# Filling a Greasy Groove with a Charged Rim: A Nanobody against a Pirellulaceae Protein

The target is a protein from Pirellulaceae annotated as a signal peptide protein; the stretch used here may be a single domain of it.

Target sequence: MEGTVSLNGKPYDDAAVMFLDSSTGQAAGTDIGDGGQFALKDPIPTGTYNVYLAPKTVPMEEGSPEAVKIDESVPEKYWNETTTDIQAVVSEGENSVTIELMKS

The binder is a nanobody, a single antibody domain that reaches its target mainly through three loops, CDR1 to CDR3. Residues in both chains are numbered sequentially along the sequence shown.

Starting binder: QVQLVESGGGLVQAGGSLRLSCAASRSIFGLFSVGWYRQAPGKQRELVADINYVGIPGYADSVKGRFTIARDNAKNTAYLQMNSLKPEDTAVYYCNALRLGGIPDRLWGQGTQVTVSS

Predicted structure:
């Protein structure tokens, strides 16, 4: 699965994107790259996934986990599985997903 | 390895309160989201509440105003305070921790039974 993430129509890359199926416990995610592009390395099971944001992967051995914070320019609802209103449907075959985060 | 242990379940009368605890065997600072799911007999598992790595809580509509989630990172414990309990809240409650980052992994507790009698 691959796709794009935008915030108010502009590419967004200051997070990881997470895909969670609460009925099965299936979880997948990846850091969002340049131009808001992302691609999961491995296929995930078919189903409907809640989509939300998490901090990007940080090297645990190199650093202090200095002040891991949310990006306040992104609406708070997108930082929790319970409050996100974004879903992605994963079907057999190729999946290309457009994730649009809206400030209001 | 992180292990999760739930406690605080039991039998309570409708209108009563219970407080569930979820203790982690190791520190879960900063990189874990913690949530509570429940499953009643014959129903699908549902997400009830979560609290993200910066401490922002979220709730399912069915429990808003009655349940409160909190975390105490110093004790590696998350809590679910359940007030104004209804028979419909009867279920097995599961604690879940989600490791954040590019390779997410879910950790589940074994569950604790909550039974609300009318």
């Amino acid at each position: 699965m691959e796709g794009t993430v935008s915030l108010n129509g502009k590419p967004y890359d200051d997070a990881a994107v997470m895909f969670l199926d609460s009925s099965t416990g299936q979880a997948a995610g990846t850091d969002i790259g340049d131009g808001g592009q992302f691609a999961l390395k491995d296929p995930i099971p078919t189903g409907t996934y809640n989509v939300y944001l998490a901090p990007k992967t940080v090297p645990m051995e190199e650093g202090s986990p200095e002040a891991v914070k949310i990006d306040e320019s992104v609406p708070e609802k997108y930082w929790n599985e319970t409050t996100t209103d974004i879903q992605a449907v994963v079907s057999e075959g190729e999946n290309s997903v457009t994730i649009e985060l809206m400030k209001s | 390895q992180v292990q999760l242990v739930e406690s605080g379940g039991g039998l309570v009368q409708a209108g009563g309160s219970l407080r569930l605890s979820c203790a982690a065997s190791r520190s879960i600072f900063g990189l874990f989201s913690v949530g509570w799911y429940r499953q009643a007999p014959g129903k699908q598992r549902e997400l009830v509440a979560d609290i993200n790595y910066v401490g922002i809580p979220g709730y399912a509509d069915s429990v808003k105003g009655r349940f409160t989630i909190a975390r105490d990172n110093a004790k590696n414990t998350a809590y679910l305070q359940m007030n104004s309990l209804k028979p419909e809240d009867t279920a097995v409650y599961y604690c879940n921790a989600l490791r954040l980052g590019g390779i997410p992994d879910r950790l589940w507790g074994q569950g604790t039974q909550v039974t609300v009698s009318s």

The site poses a mixed chemical problem. Target strands offer small and greasy residues (Met18, Leu20, Ala27, Ala28), and nearby lie Pro55, Val68, Ile70 and Trp79. Around these sit charged residues, including Lys41, Lys69, Glu62 and Glu81. A good binder has to bury the greasy parts without leaving the polar ones unsatisfied.

In the starting model, CDR2 covers Pro55, Val68 and Ile70 and hydrogen-bonds around Asn80, while CDR3 lies along the strands. All structures and binding effects described here are computed; they are plausible, but nobody has measured them.

Each variant below is compared with the baseline, meaning the best design so far.

## Ile51Ala + Tyr53Asp

The predicted affinity conferred by Ile51Ala + Tyr53Asp trails that of the baseline by a wide margin. Both residues are in CDR2. In the baseline, Ile51 only grazes the target's Asn80, while Tyr53 packs on Pro55, Val68 and Ile70. In the variant, neither new side chain can be placed reliably. A likely reason is that a small, charged aspartate suits this greasy patch poorly, though the alanine swap may contribute. The baseline stays.

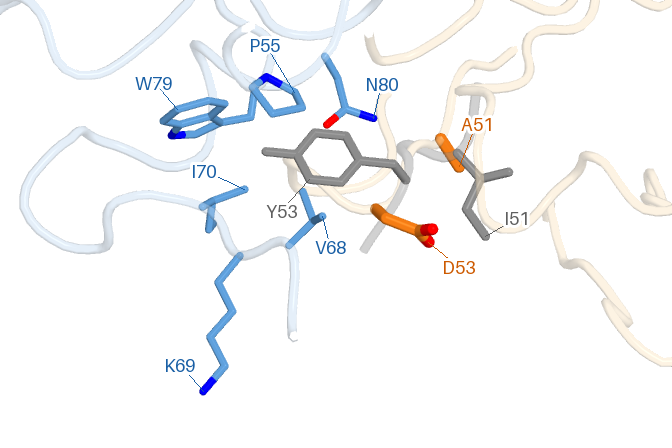
Close-up of Tyr53Asp and Ile51Ala, laid onto the earlier design's pose, with old side chains gray, new ones orange and target residues such as Pro55, Val68 and Ile70 blue. Throughout, dashed lines are the polar contacts of just the one model drawn; the text goes by what most predictions agree on, which may be fewer bonds.

## Val54Phe

As a result of Val54Phe, predicted affinity toward the target is neither gained nor lost to any clear degree. Val54, in CDR2, touches only Ile70 of the target. Phenylalanine reaches Pro55, Val68, Lys69, Ile70 and Trp79, but the binder's neighboring Tyr53 gives up its packing on Ile70. The new contacts may partly replace old ones rather than add to them. The swap is not carried forward.

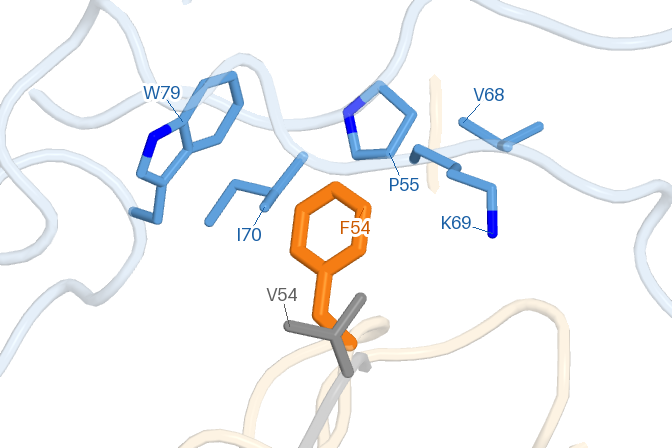
Close-up of Val54Phe beside target residues Pro55, Val68, Lys69, Ile70 and Trp79.

## Tyr53Leu + Val54Tyr

After Tyr53Leu + Val54Tyr, the binder is expected to hold on to the target far more loosely than the baseline does. These neighbors in CDR2 share the patch around Ile70, and the model finds no dependable position for either replacement. Both new residues can make greasy contacts, so hydrophobicity alone does not explain the drop, and the pair cannot be untangled here. The baseline is unchanged.

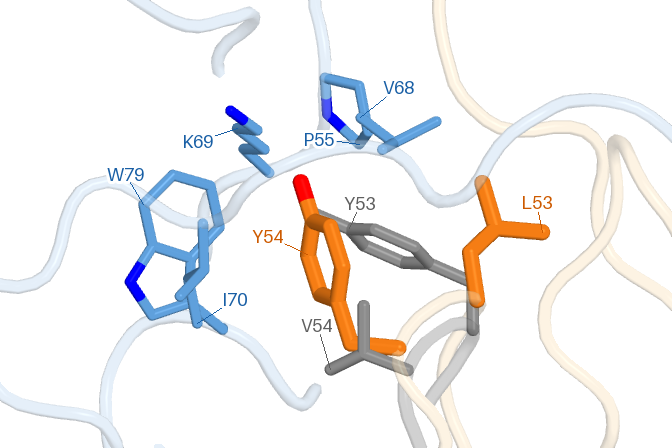
Close-up of Val54Tyr and Tyr53Leu near target residues Pro55, Val68, Lys69, Ile70 and Trp79.

## Gly102Tyr + Arg106Gln

For the Gly102Tyr + Arg106Gln variant, binding to the target probably improves. Both positions are in CDR3. Gly102 loses a backbone hydrogen bond to Thr57, and Tyr102 only brushes Thr57 and Pro59. Arg106 gives up its salt bridge with Glu81 and its packing on Leu20, Gly25 and Ala27; Gln106 instead hydrogen-bonds to the backbone of Gly25. These contacts do not plainly account for the gain, and neither swap can claim it alone. Both are carried into the new baseline.

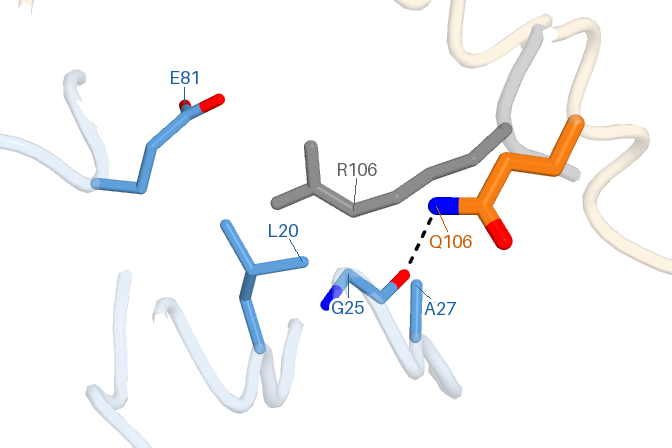
Close-up of Arg106Gln with target residues Leu20, Gly25, Ala27 and Glu81.

## Pro104Ile

When Pro104Ile is introduced into the baseline, binding to the target is predicted to be improved. Pro104, in CDR3, makes only light contact with Met18 and Gly29. Isoleucine packs on Ala27 and Ala28, and the binder's Leu100 now also packs on Gly29 and Thr30. A plausible reason is that a greasy, branched side chain covers these small target residues better. Ile104 joins the baseline.

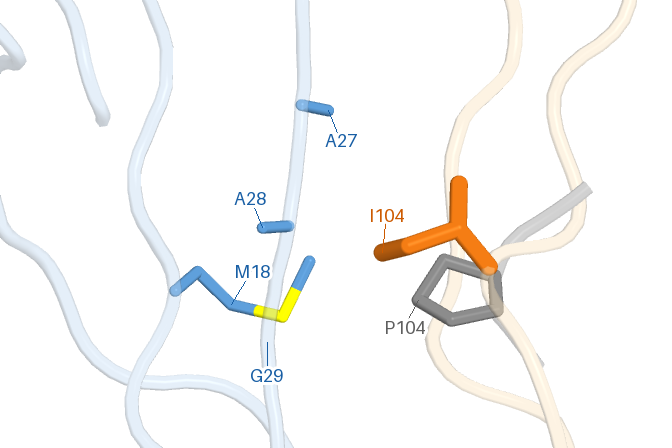
Close-up of Pro104Ile against target residues Met18, Ala27, Ala28 and Gly29.

## Arg99Tyr + Tyr102Leu

The predicted affinity conferred by Arg99Tyr + Tyr102Leu trails that of the baseline. In CDR3, residue 99 has no steady target contact before or after. Tyr102 is different: it packs on Thr57 and Pro59, and its backbone hydrogen-bonds to Lys41. Leu102 keeps none of this. The lost contacts at 102 probably matter, although the paired swap at 99 prevents a firm assignment. Arg99 and Tyr102 remain.

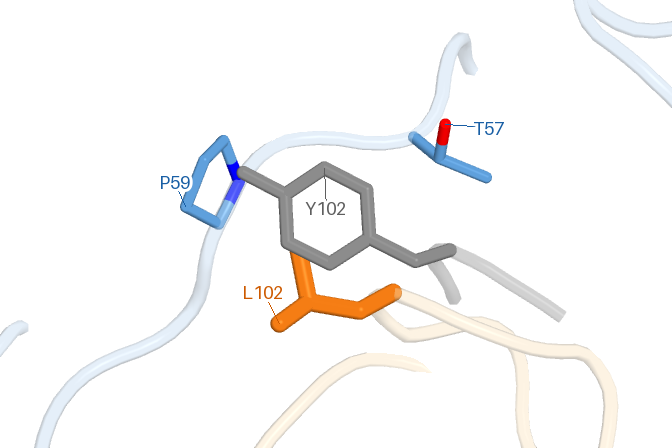
Close-up of Tyr102Leu near target residues Thr57 and Pro59.

## Asp50Phe + Gly101Leu

As a result of Asp50Phe + Gly101Leu, predicted affinity toward the target is neither gained nor lost appreciably. Asp50, in CDR2, hydrogen-bonds to Asn80 and Thr82 but sits near the like-charged Glu81. Phe50 instead packs on Leu20, Tyr52, Asn80 and Glu81. In CDR3, Leu101 packs on Met60, while Gly101's backbone hydrogen bond to Thr57 passes to Tyr102. Greasy contact may be compensating for lost polar contact. The baseline stands.

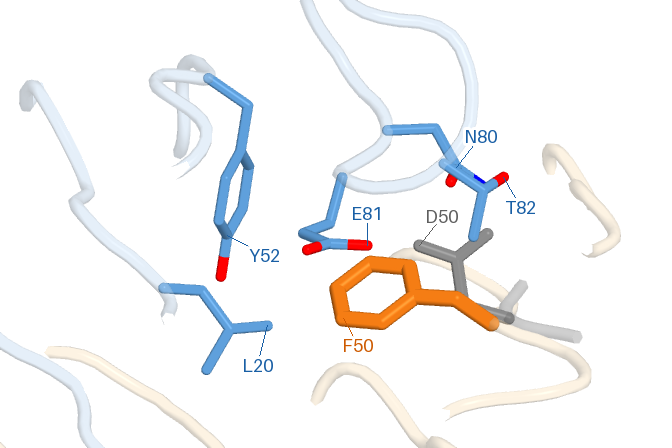
Close-up of Asp50Phe with target residues Leu20, Tyr52, Asn80, Glu81 and Thr82.

## Tyr53Glu + Leu98Arg

After Tyr53Glu + Leu98Arg, the binder is expected to hold on to the target about as tightly as the baseline does. Glu53, in CDR2, keeps only the packing on Pro55, losing Val68, Lys69 and Ile70. In CDR3, Leu98 packs on Met18 and Ala27; Arg98 packs on Leu20 and Ala27 and forms a salt bridge with Glu81. That opposite-charge pairing may offset the contacts lost elsewhere. Neither swap is kept.

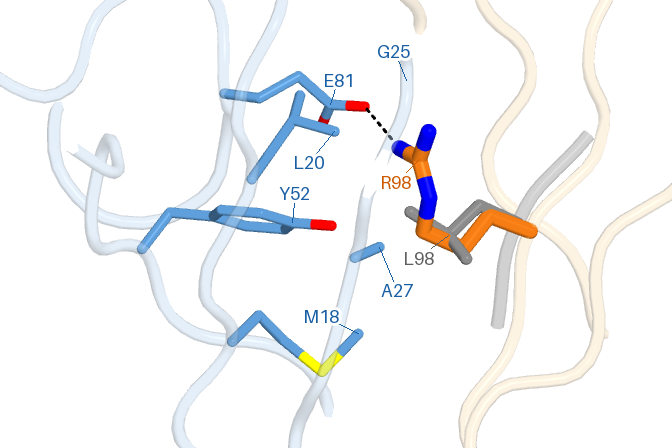
Close-up of Leu98Arg among target residues Met18, Leu20, Gly25, Ala27, Tyr52 and Glu81.

## Gly30Arg

For the Gly30Arg variant, binding to the target probably persists unchanged. Gly30, in CDR1, has no steady contact with the target. The much longer arginine reaches the edge of the site but only skims Ser64, which fits the absence of any clear effect. Glycine stays in the baseline.

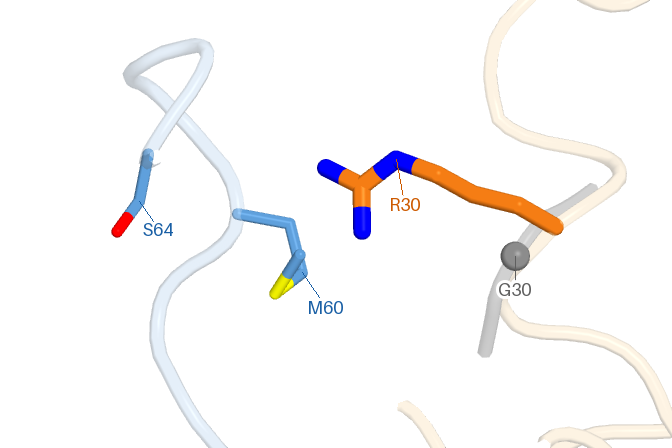
Close-up of Gly30Arg near target residues Met60 and Ser64.

## Gly58Leu + Leu100Tyr

When Gly58Leu + Leu100Tyr is introduced into the baseline, binding to the target is predicted to be severely weakened. Gly58, in CDR2, lightly touches Asn80, Thr82 and Thr83. Leu100, in CDR3, packs on Met18, Gly29 and Thr30. Neither replacement settles into a trustworthy position. Both are bulkier than what they replace, so crowding is a reasonable suspicion, but the blame cannot be divided. The baseline is retained.

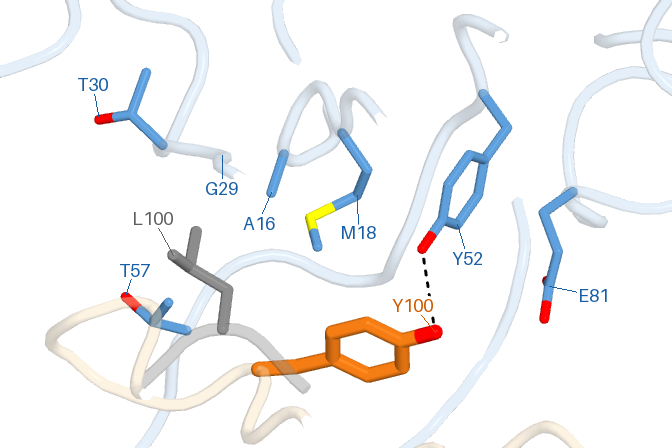
Close-up of Leu100Tyr with target residues including Met18, Gly29, Thr30, Tyr52 and Thr57.

## Val54Phe on the Current Baseline

The predicted affinity conferred by Val54Phe roughly equals that of the baseline, which now carries Tyr102, Ile104 and Gln106. Val54 packs on Lys69 and Ile70; Phe54 extends to Pro55, Val68 and Trp79 as well. Tyr53 again loses its packing on Ile70, so the same trade-off may apply. Valine remains.

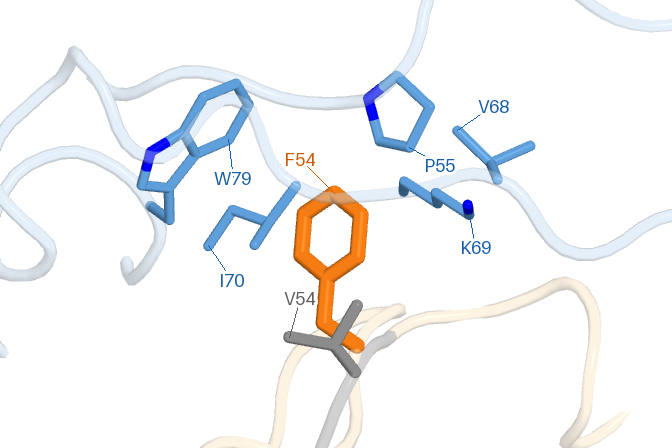
Close-up of Val54Phe in the current baseline, with target residues Pro55, Val68, Lys69, Ile70 and Trp79.

## Tyr53Leu + Asp105Glu

As a result of Tyr53Leu + Asp105Glu, predicted affinity toward the target is neither gained nor lost noticeably. Leu53 still packs on Pro55 and Val68 but lets go of Lys69 and Ile70. In CDR3, Asp105 has no steady target contact, and Glu105 merely grazes Met60. Leucine's greasy character probably preserves enough of the CDR2 contact. The baseline keeps Tyr53 and Asp105.

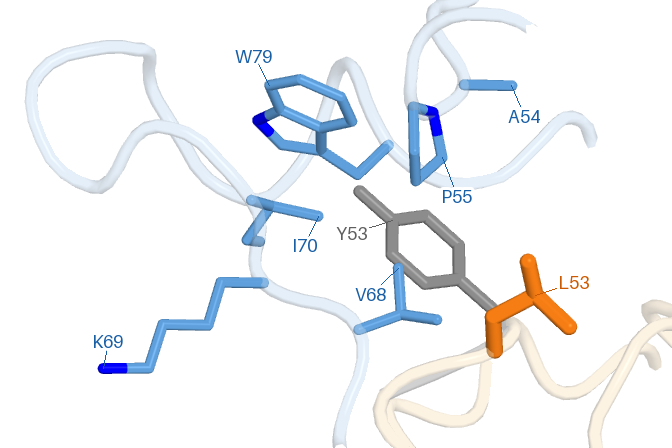
Close-up of Tyr53Leu near target residues Ala54, Pro55, Val68, Lys69, Ile70 and Trp79.

## Ile28Asp

After Ile28Asp, the binder is expected to hold on to the target about as tightly as the baseline does. Position 28, in CDR1, has no steady contact with the target in either form. Even a change from greasy to charged therefore has little to act on at the interface. Isoleucine stays.

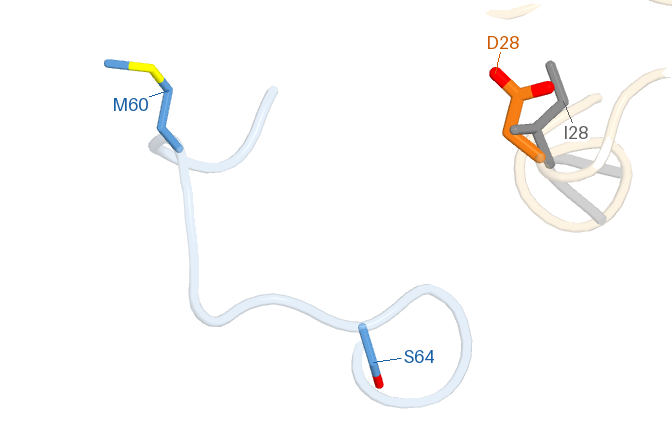
Close-up of Ile28Asp with target residues Met60 and Ser64.

## Tyr59Gln

For the Tyr59Gln variant, binding to the target probably persists unchanged. Tyr59, in CDR2, lightly touches Thr82. Gln59 makes a hydrogen bond to Thr82 through its backbone, not its new side chain, so the side chain itself seems to matter little. Tyrosine is kept.

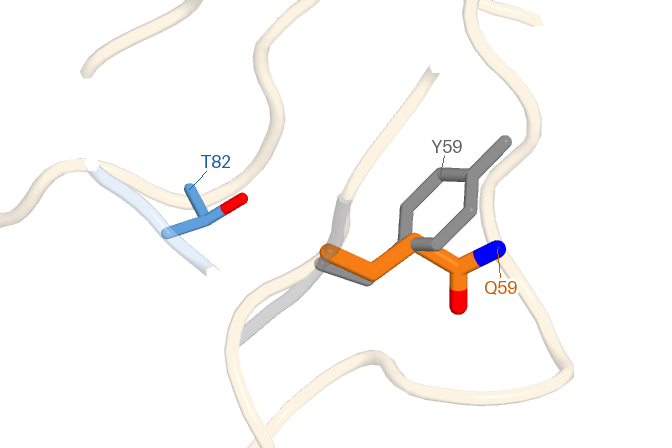
Close-up of Tyr59Gln beside target residue Thr82.

## Gly30Arg + Val54Phe

When Gly30Arg + Val54Phe is introduced into the baseline, binding to the target is predicted to be improved. In CDR1, Arg30 now packs on Ser64 and its side chain hydrogen-bonds to that residue's backbone. In CDR2, Phe54 again covers Pro55, Val68, Lys69, Ile70 and Trp79, at the cost of Tyr53's packing on Ile70. Each swap alone leaves the prediction about level, so the gain belongs to the pair, perhaps helped by Arg30's firmer polar contact. Both enter the baseline.

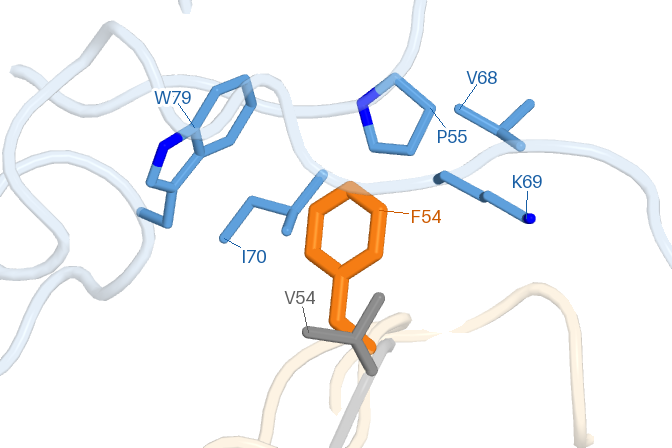
Close-up of Val54Phe from the paired variant, with target residues Pro55, Val68, Lys69, Ile70 and Trp79.

## Ile56Leu + Gly101Pro

The predicted affinity conferred by Ile56Leu + Gly101Pro trails that of the baseline by a wide margin. In CDR2, Leu56 preserves Ile56's packing on Glu76 and backbone hydrogen bond to Asn80. In CDR3, Pro101 gains packing on Ala16, Met18, Gly29 and Thr30 but loses the backbone hydrogen bond to Thr57. Leu100 also leaves Gly29 and Thr30, and Tyr102 loses its backbone bond to Lys41. The disturbed CDR3 is the likelier problem, though the swaps were not separated. The baseline holds.

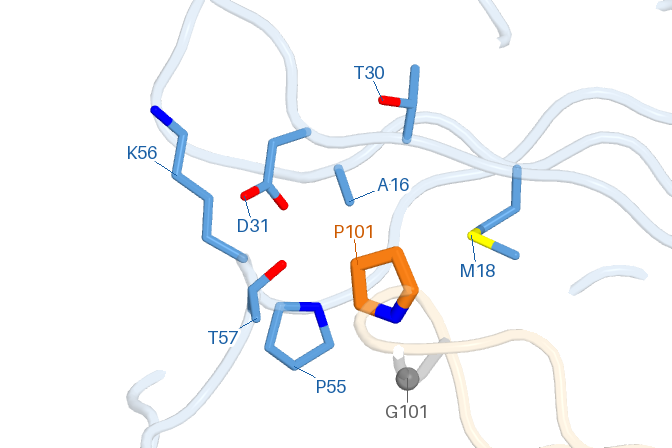
Close-up of Gly101Pro, with the old binder laid onto the new pose, near target residues including Ala16, Met18, Thr30 and Thr57.

## Ile51Leu + Ile103Pro

As a result of Ile51Leu + Ile103Pro, predicted affinity toward the target is lost. Ile51 in CDR2 and Ile103 in CDR3 make only glancing contact, with Asn80 and Asp42 respectively, and their replacements make no steady contact. The larger change is nearby: the backbone hydrogen bonds from Gly101 to Thr57 and Tyr102 to Lys41 disappear. Losing that polar anchoring may explain the decline, whichever swap causes it. The baseline is unchanged.

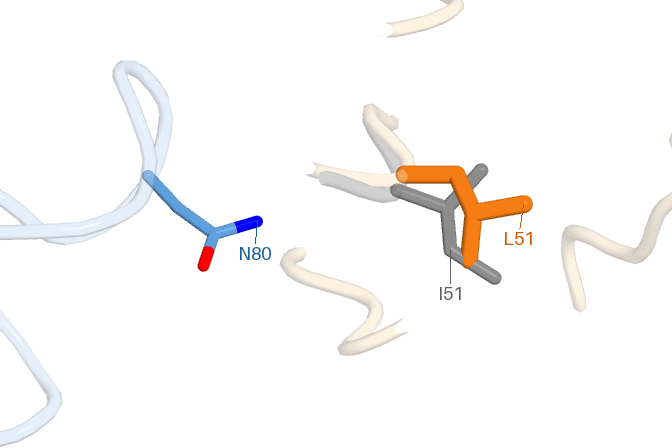
Close-up of Ile51Leu near target residue Asn80.

## Ile104Pro

After Ile104Pro, the binder is expected to hold on to the target far more loosely than the baseline does. This swap restores the starting residue in CDR3. Ile104's packing on Ala27 and Ala28 vanishes, and Tyr102 loses its backbone hydrogen bond to Lys41. Losing greasy cover over the alanines is a likely cause. Ile104 stays.

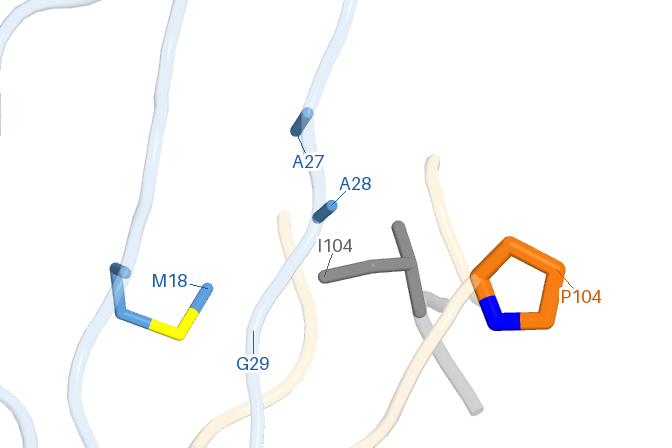
Close-up of Ile104Pro with target residues Met18, Ala27, Ala28 and Gly29.

## The Best Design

The best design combines Gly30Arg, Val54Phe, Gly102Tyr, Pro104Ile and Arg106Gln. Its predicted binding is far better than that of the starting nanobody, and its modelled interface is confident.

Best binder: QVQLVESGGGLVQAGGSLRLSCAASRSIFRLFSVGWYRQAPGKQRELVADINYFGIPGYADSVKGRFTIARDNAKNTAYLQMNSLKPEDTAVYYCNALRLGYIIDQLWGQGTQVTVSS

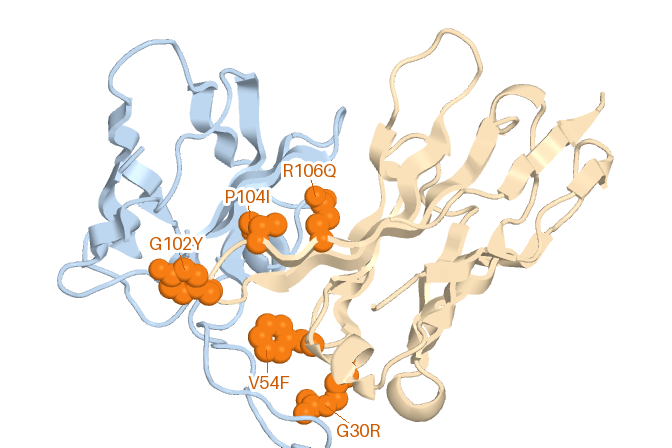
The whole complex, with the target pale blue, the binder pale orange and the side chains that differ from the start shown as orange spheres.

## What This Target Wants from a Binder

The clearest lesson is at position 104. The predictions favor isoleucine over proline there, both when it is added and when it is reversed, consistent with greasy packing on the target's Ala27 and Ala28. Nearby, Leu100 covers Met18, Gly29 and Thr30; tyrosine there fares badly, but only alongside another swap.

CDR2 wants broad greasy cover over Pro55, Val68 and Ile70. Phe54 supplies it, yet shows a predicted benefit only together with Arg30, which reaches Ser64. Tyr53 is more replaceable than its contacts suggest: leucine and glutamate are each tolerated in some pairings, while aspartate and leucine appear in others that fail.

Polar contacts matter too. Asp50 and Asn52 hydrogen-bond around Asn80, though a pair containing Asp50Phe holds level, so Asp50 is not clearly essential. Gln106 can serve Gly25 without a salt bridge to Glu81, but its own contribution is unresolved. Tyr102 is worth keeping, as its pairing with Arg99Tyr suggests.

The predictions advise caution with proline at 101, 103 and 104, where the variants lose CDR3 backbone hydrogen bonds; only the case at 104 is isolated. They also give little reason to spend effort on side chains that never reach the target, such as position 28.